# Side-chain swaps in a minibinder for a PIN family protein

A leucine on one of the target's helices sits at the heart of this site, with side chains from two binder helices gathered around it. The target is a putative PIN family toxin from a toxin-antitoxin system of a Gemmatimonadota bacterium, and the binder is an 80-residue minibinder.

Target sequence: MSTDRVPRLVLDTNLFVGWIFRPQAPAPARILRDWSAGRLRVCTSPAVLREVRATLGRLPATALRRDVIFELLENPDVTEVLEEVADSGWRCADPEDDKFLHLALAAEADALLTSDRALLAVHDFPVPVLKSGQWLRESRRRTE

Starting binder: NEEEELVDELAQAFWILAPGFKKRRKKFSKKSLKSVKKILEKYIKDEEQFEKVLERLESYDPEVPEVAEYFREIWKKVFA

Here is the predicted structure of the unmutated complex.
Amino acid sequence: MSTDRVPRLVLDTNLFVGWIFRPQAPAPARILRDWSAGRLRVCTSPAVLREVRATLGRLPATALRRDVIFELLENPDVTEVLEEVADSGWRCADPEDDKFLHLALAAEADALLTSDRALLAVHDFPVPVLKSGQWLRESRRRTE
Amino acid sequence: NEEEELVDELAQAFWILAPGFKKRRKKFSKKSLKSVKKILEKYIKDEEQFEKVLERLESYDPEVPEVAEYFREIWKKVFA
């Protein structure tokens, strides 16, 4: 039952998009619920937050789902904003996503969660890059 | 219809936010409580809609009934 510390995660913007369009999908919903509970800590940065605001603002989803996500992102009890994130030197196939690699290293994240092939394909990246379902399966084993 | 869809969305939002309540002492953290109050104030227009939302929320998870009762207490404090 006991854990040494709360896991630190970086979340790809597309996790939020996926939940907004398919809110019944179990993996993203459980990530959001674990986040709300403080069973995990989300690390973000100003650059990532700008992308999240821009991306979610363009979606035809209801304001409610966006508000839920931003209530979590703006809650310092469960979310950490790293104001200074250095260029790590790591790159993926999509340069717009390099900021997630930089953030994951700066935050000393336990995982970067994404379904994006460009991020999943980064060879030898020191932080595990996982899909949400994979994270949940692995974290469930840790609590046994 | 649009009313039922909003009820479903609100119930899910509370289900996500409810873990801030699941402390042994049936309390939200200060920040989680603030978030719940903001959602209530912005989206819930009357007590009838609120009760529909809570009924829907209770159908999601057998552990939620305690949380639903606490949302009723918050409602009384916010909208008295």

That leucine is target L64. Binder helix 1 also meets target R33 and R65, while helix 2 faces the acidic D67 and E71. All structures and effects here come from a computer model's assessment of the interface, not from measurement. Each design makes its swaps in the running best, initially the starting binder.

## K to I at position 42

Q: What happens when this helix 2 lysine becomes hydrophobic?

A: The swap is predicted to be deleterious. Binder K42 forms a salt bridge with target D67, whereas I42 finds no lasting partner. A short, uncharged side chain probably has little to offer this acidic spot.

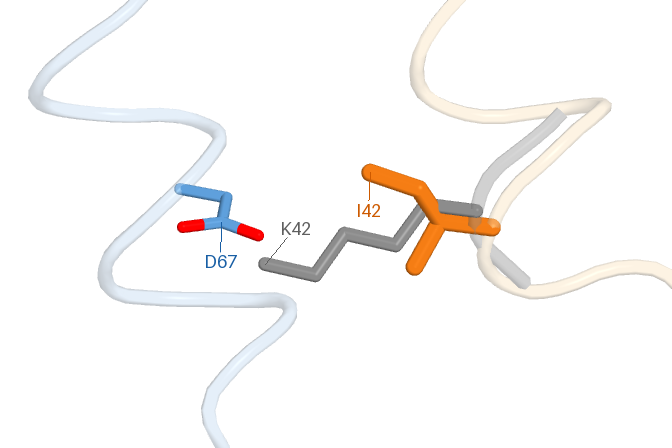
K to I at position 42 beside target D67, with the old side chain gray, the new one orange and the target blue. Only one of the repeated predictions is pictured each time, with dashes for its possible hydrogen bonds; the text counts only contacts that most of the models share.

## Y to D at position 43

Q: Can a small acid replace this aromatic residue in helix 2?

A: The predicted effect is strongly deleterious. Binder Y43 rests against target L64 and D67 and hydrogen-bonds to D67 and the backbone of A63 and L64. D43 gives up all of this and puts a negative charge near D67, probably adding repulsion.

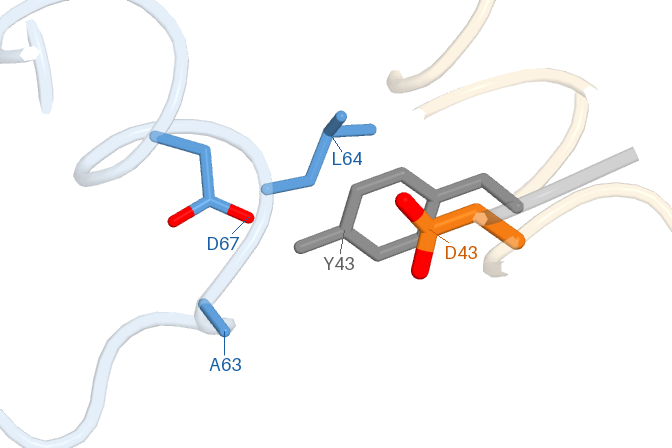
Y to D at position 43, with target A63, L64 and D67.

## Q to S at position 12, K to R at position 31, K to E at position 38

Q: How does one swap in helix 1 combine with two in helix 2?

A: Together they are predicted to be deleterious. Binder S12 loses the glutamine's hold on target P23, and E38 loses the salt bridge to target E71. Binder R31 leaves target D77 but hydrogen-bonds to the E74 backbone. Reversing the charge opposite E71 is a plausible cost, though it is not tested alone.

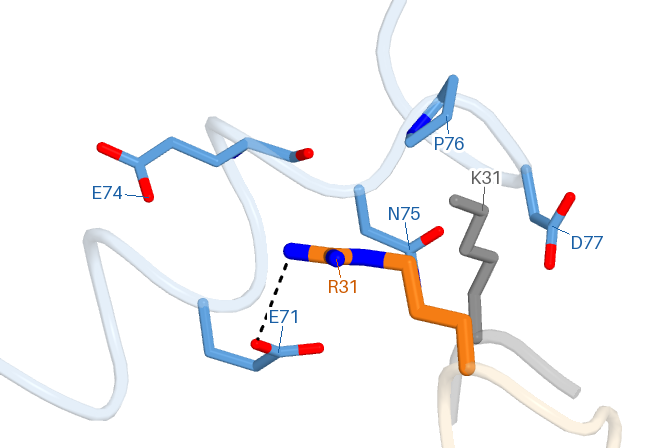
K to R at position 31, with target E71, E74, N75, P76 and D77.

## E to I at position 9, K to M at position 42, Y to H at position 43

Q: What follows when both helices lose a charge and the tyrosine becomes a smaller ring?

A: This design is predicted to be strongly deleterious. The original residues supply salt bridges to target R65 and D67 and packing around L64. The altered binder cannot be placed reliably, so its contacts are unknown and no single swap can be blamed.

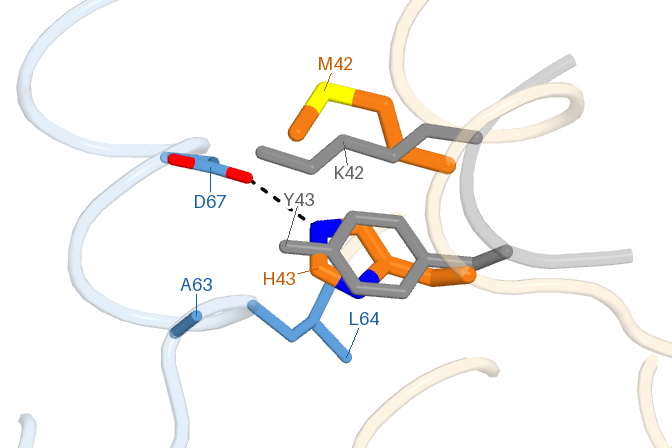
Y to H at position 43 and K to M at position 42, with target A63, L64 and D67.

## L to F at position 10

Q: How does a larger hydrophobic residue fare here in helix 1?

A: It is predicted to be deleterious. Both side chains touch target L64, while binder K31 loses contact with target N75. The rigid ring may shift the fit, but the contacts offer no clear explanation.

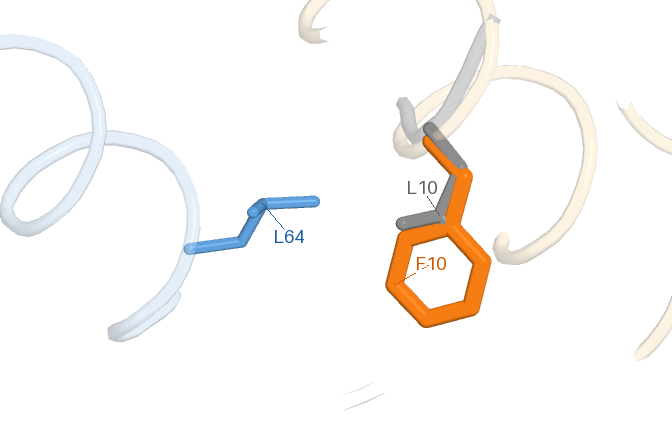
L to F at position 10, with target L64.

## E to R at position 9, S to T at position 32, Y to F at position 43

Q: What does a charge reversal in helix 1 do alongside two conservative swaps in helix 2?

A: The prediction is strongly deleterious, and no dependable arrangement of the complex emerges. In the running best, E9 pairs with target R65, S32 grazes N75 and Y43 hydrogen-bonds to D67. Arginine could repel R65, and phenylalanine lacks the bonding hydroxyl, but their separate effects are unknown.

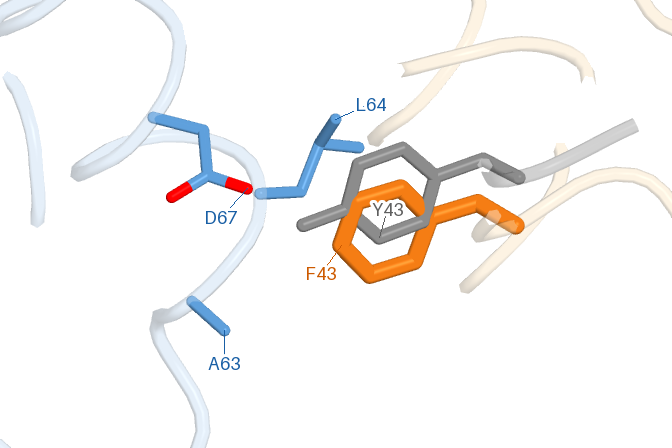
Y to F at position 43, with target A63, L64 and D67.

## P to A at position 19

Q: What happens when alanine replaces the proline near the end of helix 1?

A: The swap is predicted to be beneficial, and this design becomes the running best. Binder A19 keeps the contact with target R33 and drops that with A37, while binder K22 gains a hydrogen bond to the A37 backbone. Unlike proline, alanine has a backbone NH, which may let the helix end settle more comfortably.

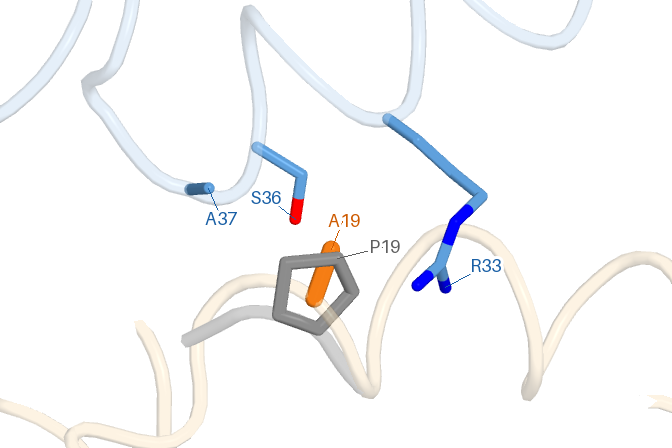
P to A at position 19, with target R33, S36 and A37.

## A to Y at position 13

Q: What does a large ring do at this small helix 1 position?

A: It is predicted to be strongly deleterious. Binder A13 sits against target L64, whereas Y13 meets V68 instead. Binder I16 loses its own contact with V68, and K22 loses its hydrogen bond, suggesting that the ring crowds a close fit.

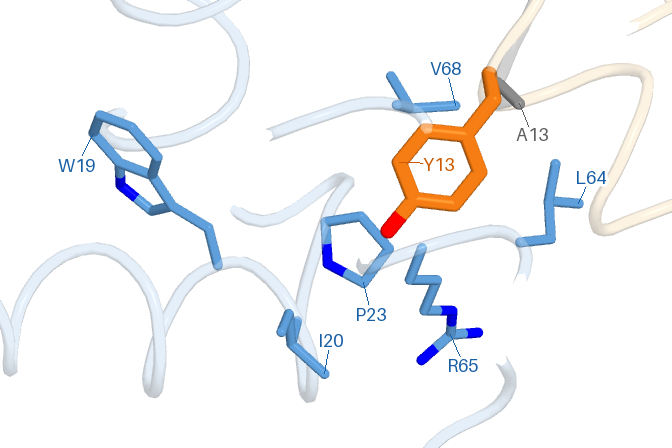
A to Y at position 13, with target W19, I20, P23, L64, R65 and V68.

## S to G at position 29

Q: Does this loop serine's side chain matter?

A: Removing it is predicted to be neutral, so the running best keeps S29. Its hydrogen bond to target D77 disappears, while the backbone of binder G20 gains one to target S36. These may offset each other, or the loop bond may contribute little.

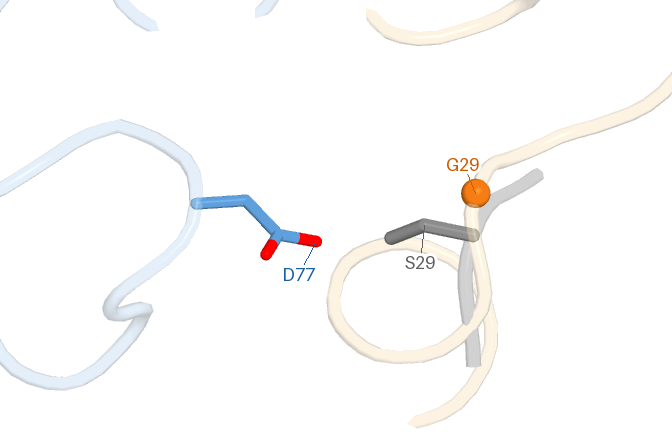
S to G at position 29, with target D77.

## I to Y at position 39

Q: Can tyrosine take the place of this helix 2 isoleucine?

A: A strongly deleterious effect is predicted. Binder I39 lies against target L64 and D67. Y39 touches D67, V68 and E71 and hydrogen-bonds to the target backbone, but leaves L64. The new contacts apparently cannot replace a compact hydrophobic fit against the leucine.

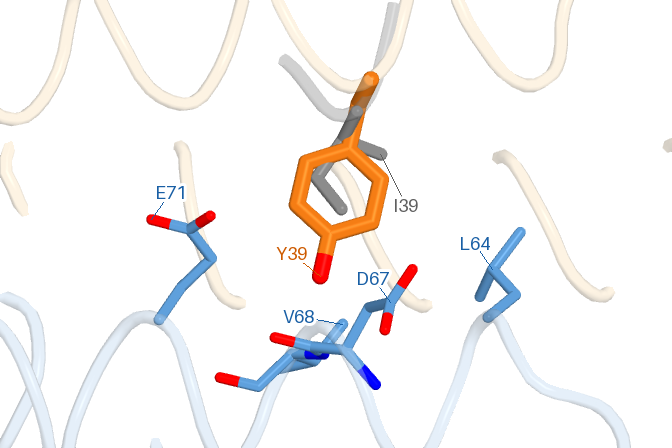
I to Y at position 39, with target L64, D67, V68 and E71.

## L to N at position 17, K to E at position 22, K to I at position 31

Q: What comes of changing helix 1, the loop and helix 2 together?

A: The combination is predicted to be strongly deleterious. Binder N17 only brushes target S36, as the leucine does, E22 loses the bond to target A37, and I31 touches target D77 instead of P76. Binder E9 and A13 both lose contact with target L64, so helix 1 may be displaced, though by which swap is unclear.

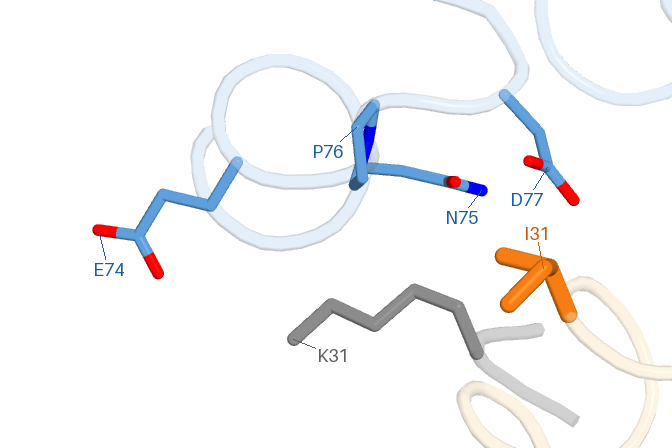
K to I at position 31, with target E74, N75, P76 and D77.

## D to E at position 8, K to E at position 22, K to R at position 38

Q: How does the loop's charge reversal fare with a charge-preserving swap in each helix?

A: This design is predicted to be beneficial, and all three swaps enter the running best. Binder E8 just reaches target Q24, where D8 has no stable contact, and R38 keeps the salt bridge to target E71. E22 again loses the bond to target A37, while the binder's G20 backbone gains one to S36. Arginine's broad charged group may suit E71, but no swap can be credited alone.

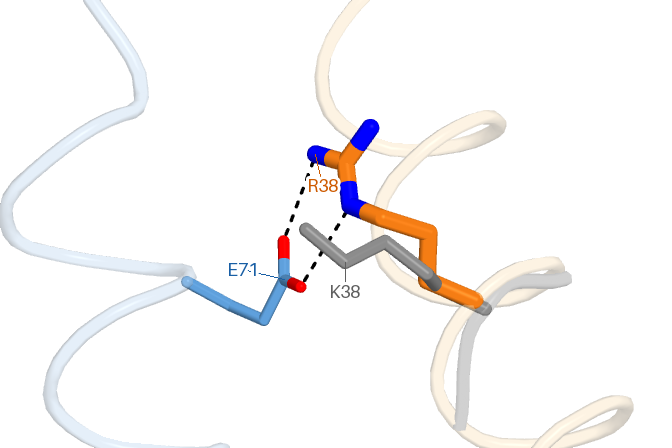
K to R at position 38, with target E71.

## E to D at position 9, A to S at position 13, K to N at position 31

Q: What do short polar side chains do at these helical positions?

A: Their predicted effect is neutral, and they are not kept. Binder D9 retains the hydrogen bond to target T62 and the salt bridge to R65, S13 still touches L64, and N31 adds a hydrogen bond to D77. Preserving the charge at 9 and the small size at 13 seems sufficient.

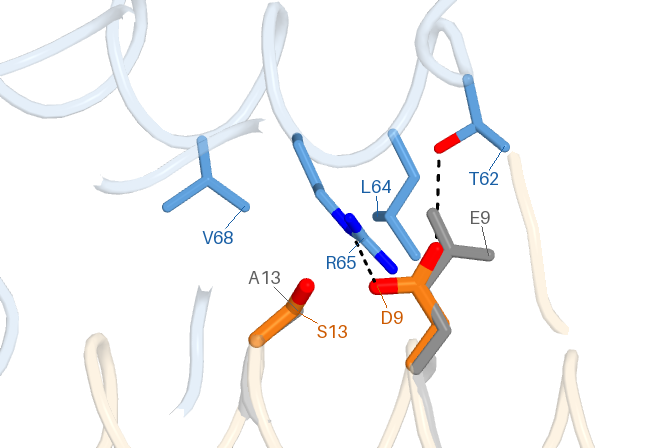
E to D at position 9 and A to S at position 13, with target T62, L64, R65 and V68.

## R to P at position 24

Q: What happens when proline enters the loop here?

A: It is predicted to be deleterious. Neither residue holds a contact with the target. Elsewhere, binder E22 gains a salt bridge to target R33, but binder R38 and I39 lose packing against E71 and D67, respectively. Proline may constrain the loop and so alter how helix 2 lies.

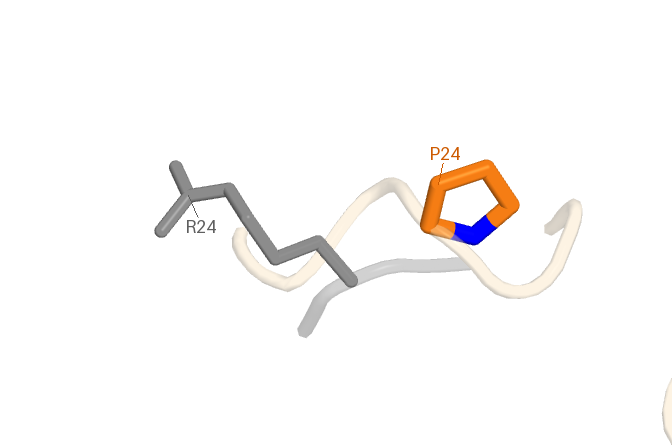
R to P at position 24, with the old binder overlaid on the new pose and no target residue near enough to draw.

## G to N at position 20

Q: What does adding a side chain at the end of helix 1 do?

A: The prediction is deleterious. Binder G20 hydrogen-bonds through its backbone to target S36, and N20 bonds to the S36 backbone. Despite gains at binder Q12 and A19, I16 loses contact with target R33 and V68. The added bulk may unseat that isoleucine.

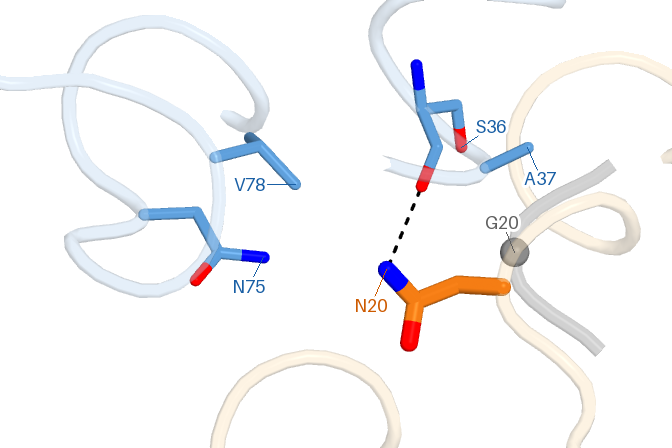
G to N at position 20, with target S36, A37, N75 and V78.

## L to Y at position 10, A to E at position 19, S to H at position 35

Q: How do larger side chains across both helices fare?

A: They are predicted to be strongly deleterious as a set. Binder Y10 still meets target L64, E19 adds a salt bridge to target R39, and H35 keeps the bond to E71 while reaching E74 and N75. However, binder E9, Q12 and W15 each lose an interaction, suggesting that the combined bulk disturbs helix 1.

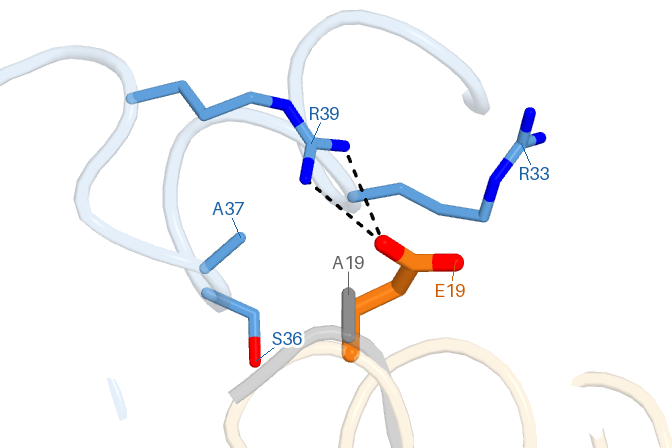
A to E at position 19, with target R33, S36, A37 and R39.

## A to S at position 13, E to Q at position 22, K to P at position 23

Q: What happens when a serine in helix 1 accompanies two loop swaps?

A: The result is predicted to be neutral, leaving the running best unchanged. Binder S13 touches target L64 as alanine does, and neither loop position engages the target before or after. Binder R38 loses packing against target E71 with no evident net cost.

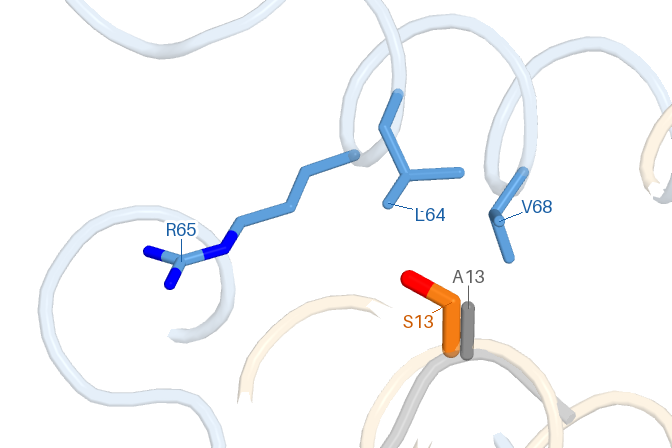
A to S at position 13, with target L64, R65 and V68.

## E to D at position 4

Q: Does shortening this acid early in helix 1 matter?

A: The swap is predicted to be neutral and is not carried forward. Neither side chain has a lasting target contact and the charge is preserved, which probably explains the tolerance.

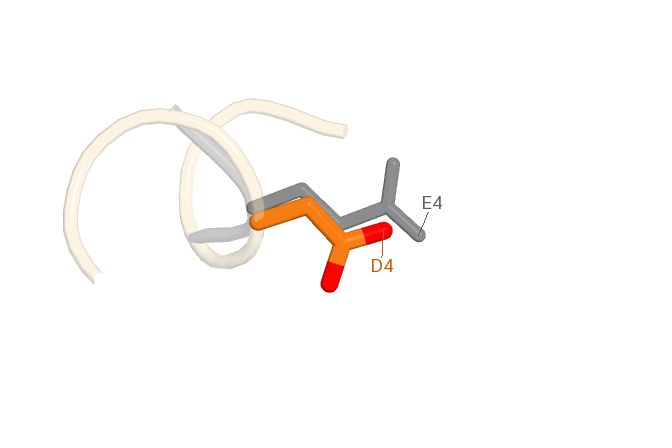
E to D at position 4, with no target residue near enough to draw.

## The swaps carried forward

The overall best design combines P to A at position 19 with D to E at position 8, K to E at position 22 and K to R at position 38. It is predicted to be far better than the start, and its interface is modelled with confidence.

Final binder: NEEEELVEELAQAFWILAAGFEKRRKKFSKKSLKSVKRILEKYIKDEEQFEKVLERLESYDPEVPEVAEYFREIWKKVFA

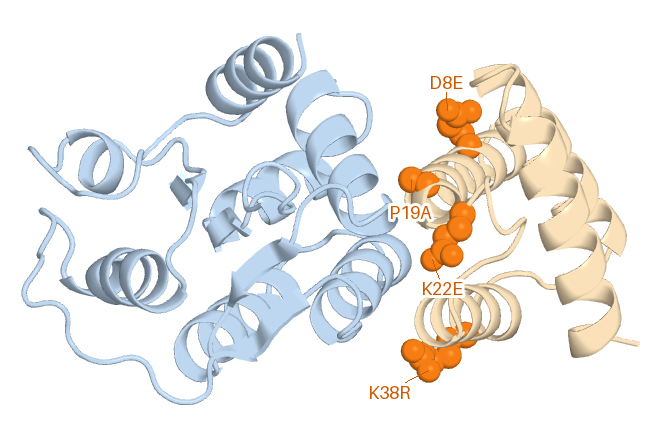
The whole final complex, with the target pale blue, the binder pale orange and side chains that differ from the start as orange spheres.

## What this target wants from a binder

The predictions favor a close fit around target L64: leucine at binder position 10, a small residue such as alanine or serine at 13, isoleucine at 39, and tyrosine at 43 for both packing and hydrogen bonds. Around this core they favor complementary charges, with an acid at 9 for target R65, a base at 38 for E71 and lysine at 42 for D67.

Binder W15 and I16 carry the contact around target R33, although neither is varied. Nearby, the predictions prefer alanine over proline at 19 and glycine over asparagine at 20. They disfavor aromatic rings at 10, 13 and 39, proline at 24, and an acid at 43 or, less certainly, at 38. Against this target, extra contacts from a larger side chain tend not to repay the modelled loss of existing packing.